The target was an antitoxin VbhA domain-containing protein from Kitasatospora.

Target sequence: MTADCQCQPDPTLPVAKLTASNITDPELDQLRDRAEDAEARLAAAAELLTAGYSAPVERADIVRRLCAGEITPEQARAEDRLGP

Starting minibinder sequence: SKAELRRLERMVEEMISVLEARGYEVKAEIVLADAQRPAAVAMIVTAYDRLLTDDDVDEIADILSEIAEENGFEITNAKKKKNRAAFFLSKLN

Modelled complex:
Amino acid sequence: MTADCQCQPDPTLPVAKLTASNITDPELDQLRDRAEDAEARLAAAAELLTAGYSAPVERADIVRRLCAGEITPEQARAEDRLGP
Amino acid sequence: SKAELRRLERMVEEMISVLEARGYEVKAEIVLADAQRPAAVAMIVTAYDRLLTDDDVDEIADILSEIAEENGFEITNAKKKKNRAAFFLSKLN
């Protein structure tokens, strides 16, 4: 029986793809969450301005409130579905 | 979970039933919870043959809020345009 074949180091964990430091500091997690939220808001704003269903003036107002944190990306998309 | 989804579906079905009885058309989308956000419902309420007034929207919101409270949800956004109104309901803590 070859018992030593299973003593290999663990396969590469997804952690190696996070940051160069491999830090799991809760404060770093909070910063990542904030960045992901900001990226989601920017993506929703771009989508609304280029391909939204509502009139341009209405989409501008939705984007303003989205960027101000008054509504979430999901709420913004739901409002846009009201259409022209 | 399946049990959570069924509870959400029953809540949405009740909301639709009550509003349809008042002559509205209702479309709803359930947004299940994930690691980033709580469960939510996006709802479009349409009056078939007239514009919605602010009083109409307030009445619809009161109906939705009563049902939502019983199920741990609240209206977190509402917008009116012509004969349609959009409501966004979010799961409470």

All structures and outcomes described here were computed rather than measured, and real binding may differ.

The first design combined Lys79→Glu, in the binder's third strand, with Ala86→Ser, in its fourth. Its predicted interface with the target was likely worse than that of the starting design. One mutation reversed a positive charge, and the other added a hydroxyl to a small nonpolar side chain. Neither binder could be placed reliably on the target, so the loss could not be traced to a contact.

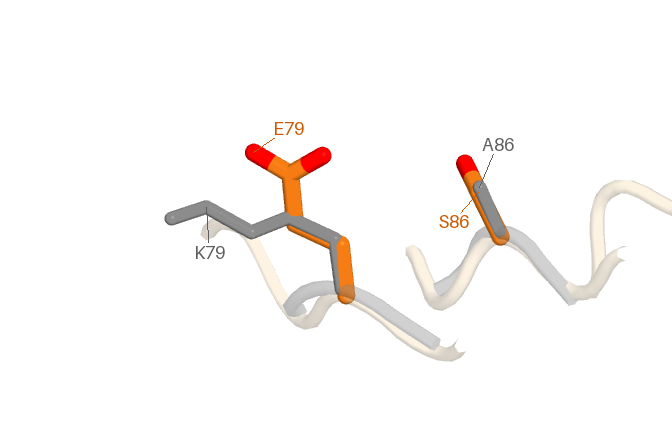
Lys79→Glu and Ala86→Ser are shown with the old binder laid onto the new pose, old side chains in gray and new ones in orange; target residues, blue in the close-ups, were too distant to be drawn here. These views use one predicted model apiece and draw its polar contacts as dashes; only those that persist from model to model count as bonds in the text.

For Lys79→Phe alone, the computed verdict on binding was unfavorable relative to the starting design, which remained the best design so far. A flexible, positively charged side chain on the third strand gave way to an aromatic ring incapable of forming a salt bridge. The binding mode was uncertain with either residue.

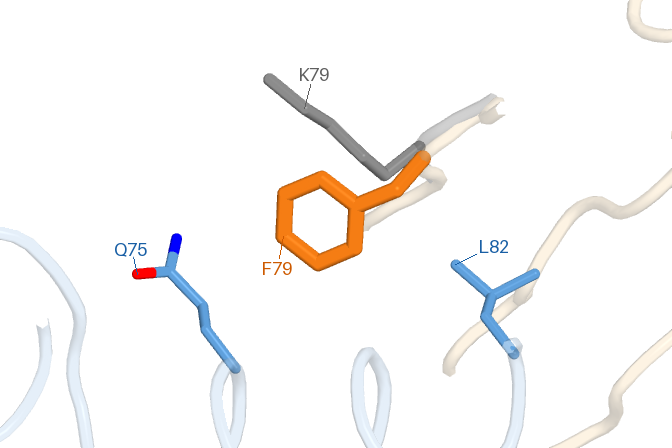
Lys79→Phe is shown with target Gln75 and Leu82, the old binder overlaid on the new pose.

The variant carrying Tyr24→Phe in a loop and Asn77→Leu in the third strand was predicted to be a weaker binder than the best design so far. Both mutations removed hydrogen-bonding groups while roughly preserving size. With no dependable model of the complex, it was unclear whether either polar group had a partner on the target.

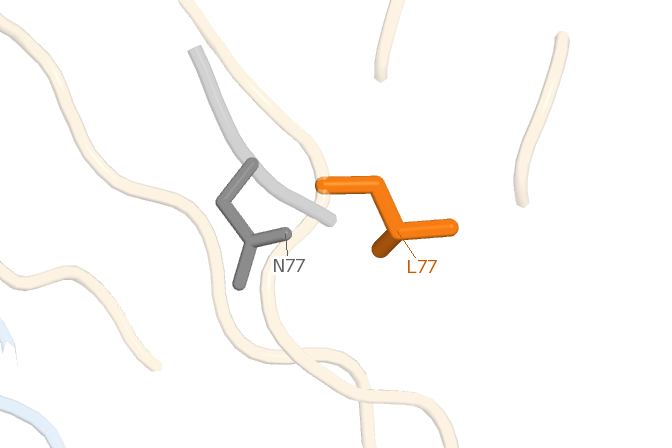
Asn77→Leu is shown with the old binder overlaid on the new pose and no target residue near enough to draw.

Together, Glu29→Gln in the first strand and Ile44→Met in the second left predicted binding about the same. The former neutralized an acid, and the latter exchanged a branched hydrophobic side chain for a longer, more flexible one. The binder still had no well-defined position on the target, and neither mutation was carried forward.

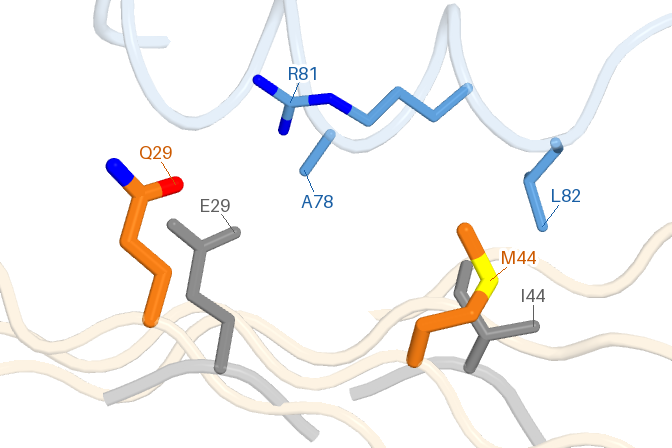
Ile44→Met and Glu29→Gln are shown with target Ala78, Arg81 and Leu82.

With Lys79→Met in the third strand and Ala85→Gln in the fourth, the modelled interface was likely worse than that of the best design so far. Methionine kept much of lysine's length but lacked its charge, while glutamine added polar bulk. This was another loss on replacing binder Lys79, suggesting a role for its amino group, although no reliable contacts were available to confirm one.

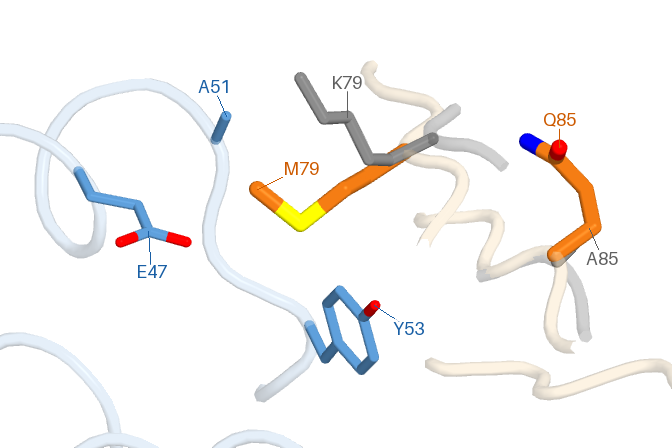
Lys79→Met and Ala85→Gln appear with target Glu47, Ala51 and Tyr53, the old binder superposed on the new pose.

For Glu29→Leu with Asn77→Phe, the predicted effect on binding was unfavorable. These mutations placed hydrophobic side chains at polar positions in the first and third strands. Such groups generally help when they can be buried against a complementary surface, but no convincing docking arrangement emerged for this design.

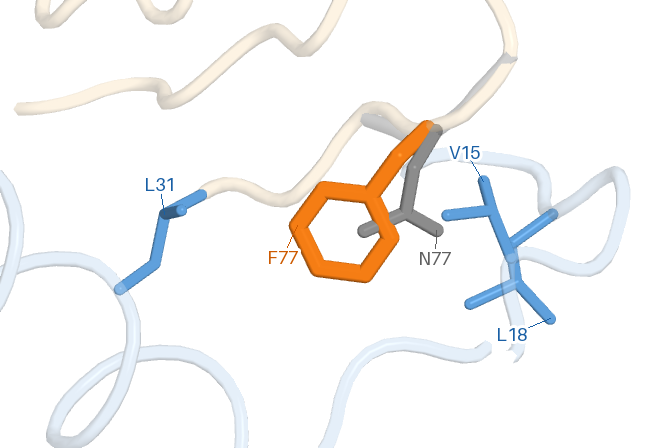
Asn77→Phe appears with target Val15, Leu18 and Leu31, the old binder superposed on the new pose.

The variant with Lys79→Leu and Lys80→Arg, set against the best design so far, was expected to bind more weakly. Of these neighbors on the third strand, the first lost its positive charge and the second kept it. The outcome matched the earlier replacements of binder Lys79, though the uncertain pose and the accompanying mutation left the cause open.

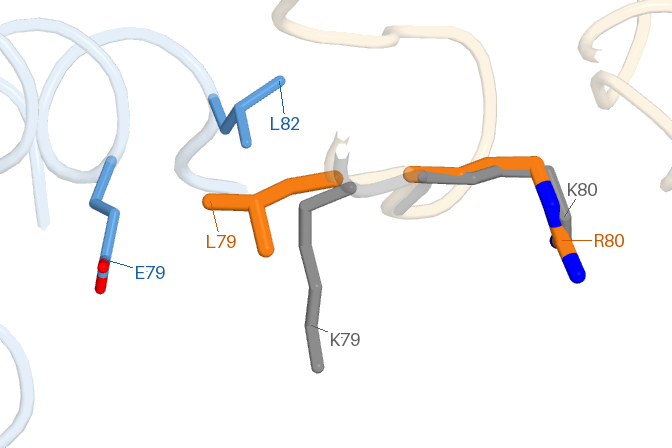
Lys79→Leu and Lys80→Arg are shown with target Glu79 and Leu82, the old binder laid onto the new pose.

Glu29→Ile made predicted binding weaker. Isoleucine is usually well suited to a strand, so the result hinted that the acidic group at this first-strand position mattered more than strand preference. That inference rested on chemistry alone, because neither complex was modelled with confidence.

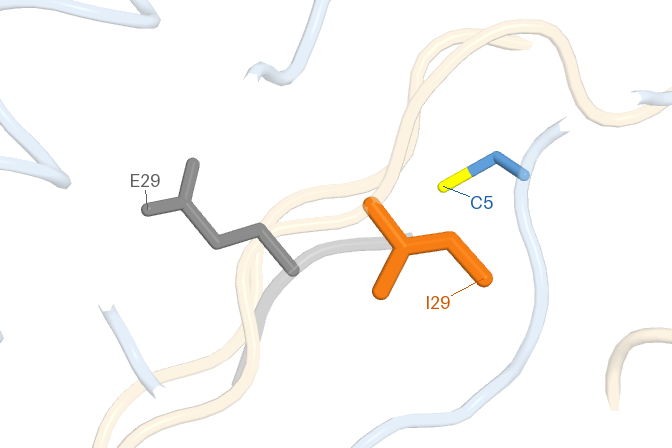
Glu29→Ile is shown with target Cys5, the old binder overlaid on the new pose.

The computed interface for Glu29→Gln with Lys81→Thr was likely worse than that of the best design so far. The first strand lost a negative charge, and the third lost a long, positive side chain. Glu29→Gln had earlier been part of a neutral pair, which cast some suspicion on Lys81→Thr, but there were no trustworthy contacts to separate their effects.

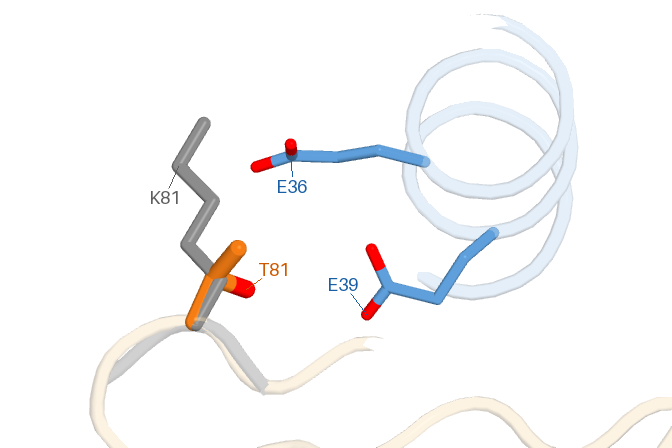
Lys81→Thr appears with target Glu36 and Glu39, the old binder superposed on the new pose.

For Ala86→Gly, the predicted binding verdict was unfavorable. Glycine removed a methyl group from the fourth strand and allowed the backbone more freedom. Lost packing or a less stable strand could have been responsible, but the binder's placement was too uncertain to tell.

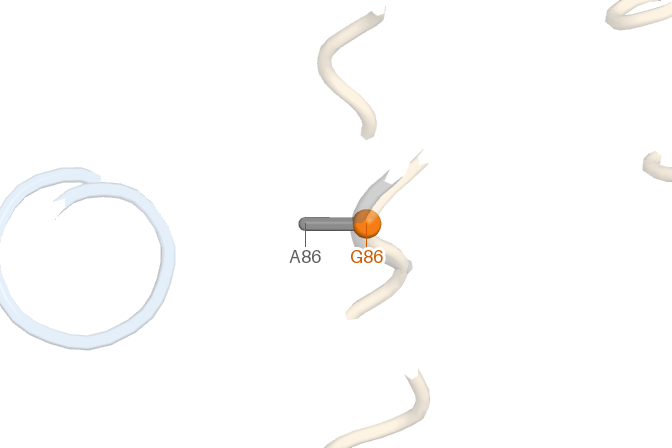
Ala86→Gly is shown with the old binder laid onto the new pose and no target residue within drawing range.

The design carrying Glu29→Asp and Phe88→Trp was modelled as a weaker binder than the best design so far. Both changes were conservative, shortening an acid on the first strand by one methylene and enlarging an aromatic ring on the fourth. Preserving chemical class was apparently insufficient, although the unsettled poses did not reveal whether reach or bulk was the problem.

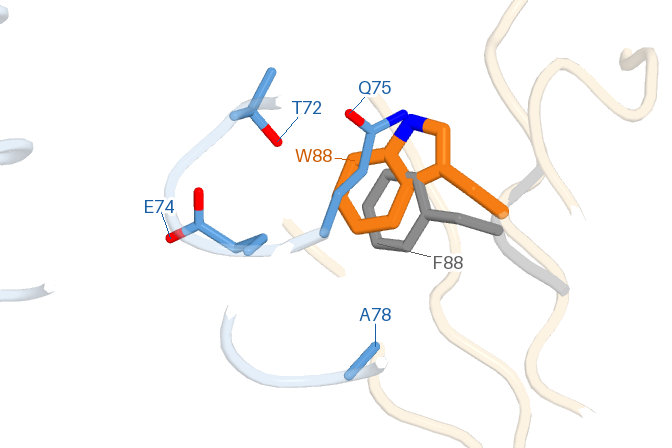
Phe88→Trp is shown with target Thr72, Glu74, Gln75 and Ala78.

Phe88→Arg weakened computed binding. A nonpolar ring on the fourth strand became a long, charged side chain that is costly to bury. Taken with the tryptophan design, this was consistent with a preference for a hydrophobic ring of moderate size, though the complex again remained poorly defined.

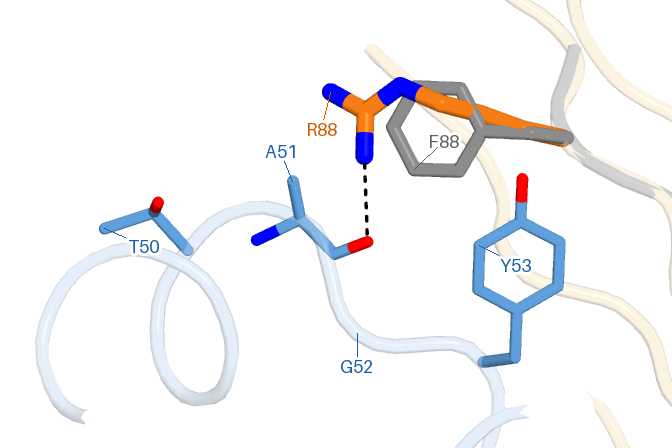
Phe88→Arg appears with target Thr50, Ala51, Gly52 and Tyr53, the old binder overlaid on the new pose.

With Ala42→Glu, the predicted interface was likely worse than that of the best design so far. The mutation added both bulk and negative charge to the second strand. Either might have been unwelcome, and the doubtful placement of both binders offered no explanation in terms of contacts.

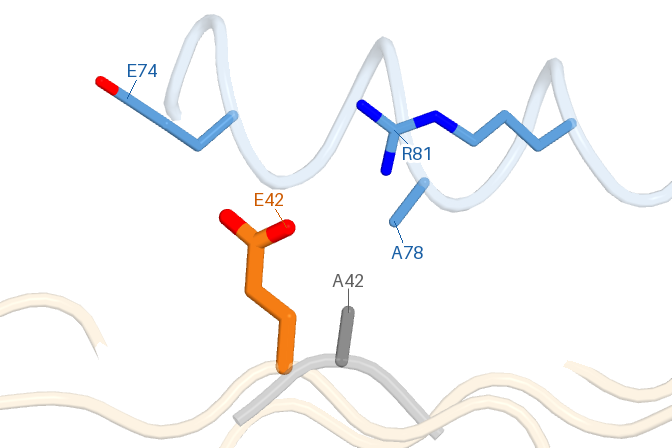
Ala42→Glu is shown with target Glu74, Ala78 and Arg81.

For Asn77→His with Arg84→Glu, the modelled effect on binding was unfavorable. An amide on the third strand became an imidazole, and a positive charge on the fourth was reversed. No reliable pose accounted for the loss. Each design altering binder Asn77 had fared worse, but each had also carried a second mutation.

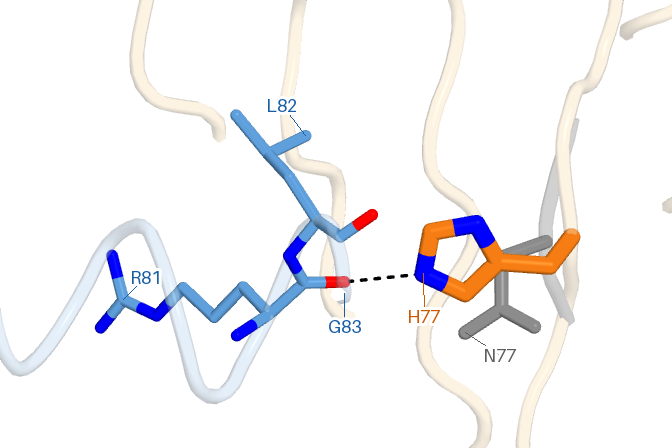
Asn77→His appears with target Arg81, Leu82 and Gly83, the old binder superposed on the new pose.

The variant with Asp34→Ser in a loop and Ile44→Val in the second strand was predicted to be a far stronger binder than the best design so far. The binder now adopted a defined pose, in which its Val44 rested against Ala78 in a target helix. Valine is one carbon smaller than isoleucine and shorter than the methionine tried earlier, so it may have let the sheet approach the helix more closely. Binder Ser34 made no consistent contact, although removing the aspartate may have eased repulsion from the acidic target. The two contributions could not be separated, and both mutations were carried forward.

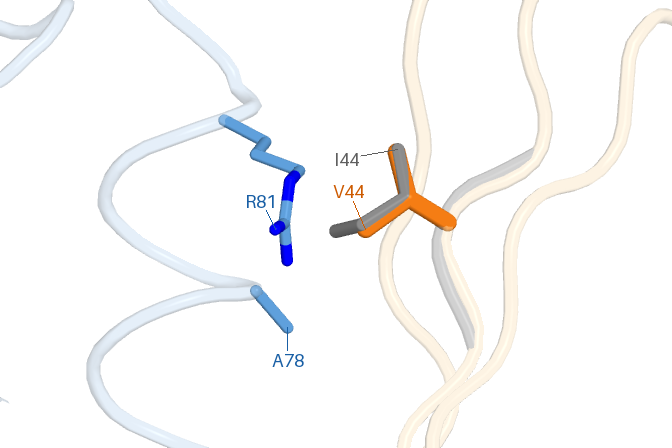
Ile44→Val is shown with target Ala78 and Arg81, the old binder laid onto the new pose.

On that background, Lys27→Glu made predicted binding stronger. The lysine, on the binder's first strand, had had no stable partner on the target, whereas the glutamate formed a salt bridge with target Arg81. Contacts also appeared in a binder loop, where Ala35 lay against target Asp33 and Arg37 paired with target Glu74. Supplying a complementary charge for the target arginine plausibly helped seat the binder across a wider surface. The mutation was retained.

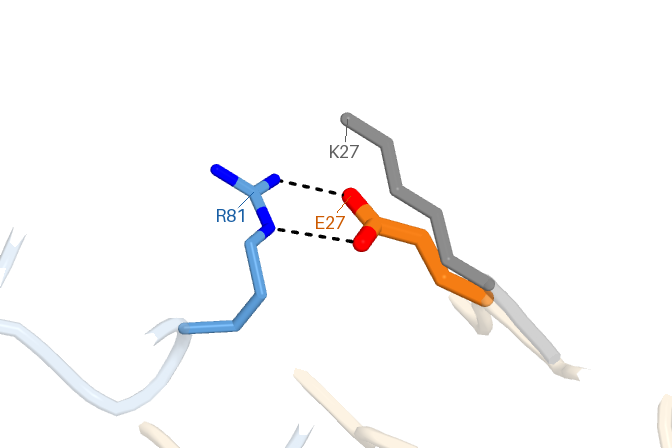
Lys27→Glu is shown with target Arg81.

With the two loop mutations Ala35→Ser and Lys82→Arg, the computed interface was likely better than that of the best design so far. Binder Ala35 had simply touched target Asp33, but Ser35 hydrogen-bonded to it through both backbone and side chain. A small hydroxyl next to a backbone amide is well suited to holding a carboxylate. Binder Arg82 donated a hydrogen bond to the backbone of target Pro84, as the lysine had done. The contacts therefore pointed to the serine as the likelier source of the gain, and both mutations were kept.

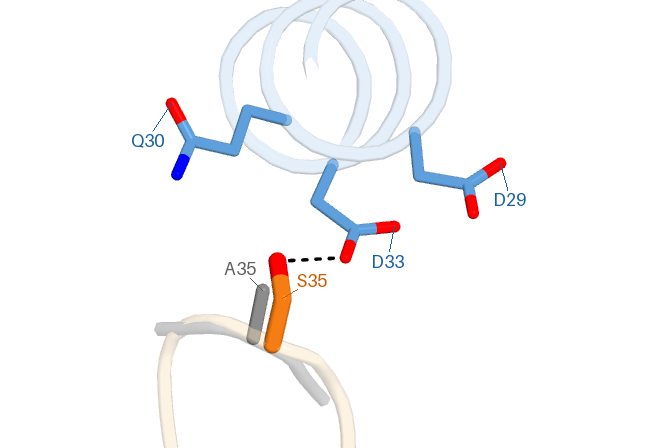
Ala35→Ser is shown with target Asp29, Gln30 and Asp33.

For Glu70→Lys with the reversion Arg82→Lys, the predicted binding verdict was neutral. Position 70, in the binder's second helix, had no lasting contact with the target whichever charge it bore. Binder Lys82 preserved the hydrogen bond to the backbone of target Pro84, suggesting that either basic residue could serve. This supported a role for Ser35 in the preceding gain, without strictly isolating it. Neither mutation was adopted.

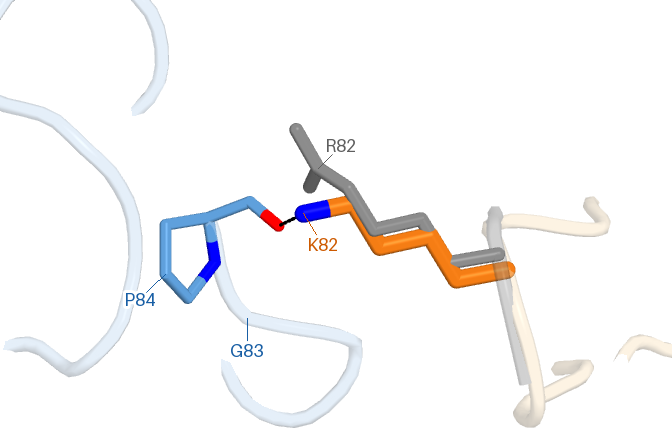
Arg82→Lys is shown with target Gly83 and Pro84.

The best design overall carried Lys27→Glu, Asp34→Ser, Ala35→Ser, Ile44→Val and Lys82→Arg. It ranked far above the starting design in predicted binding, and its interface was modelled with confidence.

Final sequence: SKAELRRLERMVEEMISVLEARGYEVEAEIVLASSQRPAAVAMVVTAYDRLLTDDDVDEIADILSEIAEENGFEITNAKKKRNRAAFFLSKLN

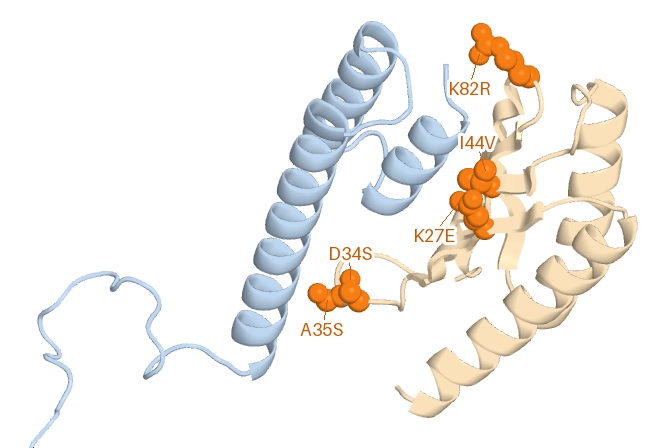
The whole final complex is shown with the target in pale blue, the binder in pale orange and the side chains that differ from the start as orange spheres.

The predictions favored a binder sheet presenting compact nonpolar side chains to the target helix that includes Glu74 through Leu82. In the final complex, binder Val44 packed against target Ala78 and Arg81, and binder Phe88 against target Gln75 and Ala78. Binder Val31 and Ala42 lay against target Glu74, while binder Arg84 and Ala86 met target Leu82. This arrangement offered possible reasons for several earlier losses. Glutamate at binder position 42 would have faced another acid, glycine or serine at 86 would have made a poorer partner for leucine, and tryptophan or arginine at 88 may have fitted less well than phenylalanine.

Around this patch, the predictions favored complementary charges. On the binder's first strand, Glu27 and Glu29 formed salt bridges with target Arg81 and Arg77, respectively. No design replacing Glu29 improved, including the one with the shorter aspartate, although glutamine was tolerated alongside Ile44→Met. On the third strand, binder Lys79 paired with target Glu79 despite the nearby positive charge of target Arg65, which may explain why every design replacing it ranked lower. Binder Lys81 paired with target Glu58, lay along target Leu82 to Pro84 and hydrogen-bonded to the backbone of target Gly83.

In the loops, the models favored small polar residues beside target Asp33, which binder Ser34 touched in the final complex and binder Ser35 held by hydrogen bonds. Binder Gln36 rested on target Asp33 and Arg34, binder Arg37 bridged target Asp37 and Glu74, and either lysine or arginine at binder position 82 reached the target's terminal proline. Overall, predicted binding was best served by keeping glutamates at binder positions 27 and 29, basic residues at 37, 79 and 81, and serines at 34 and 35, while avoiding added bulk, added polarity or lost packing at 42, 44, 86 and 88.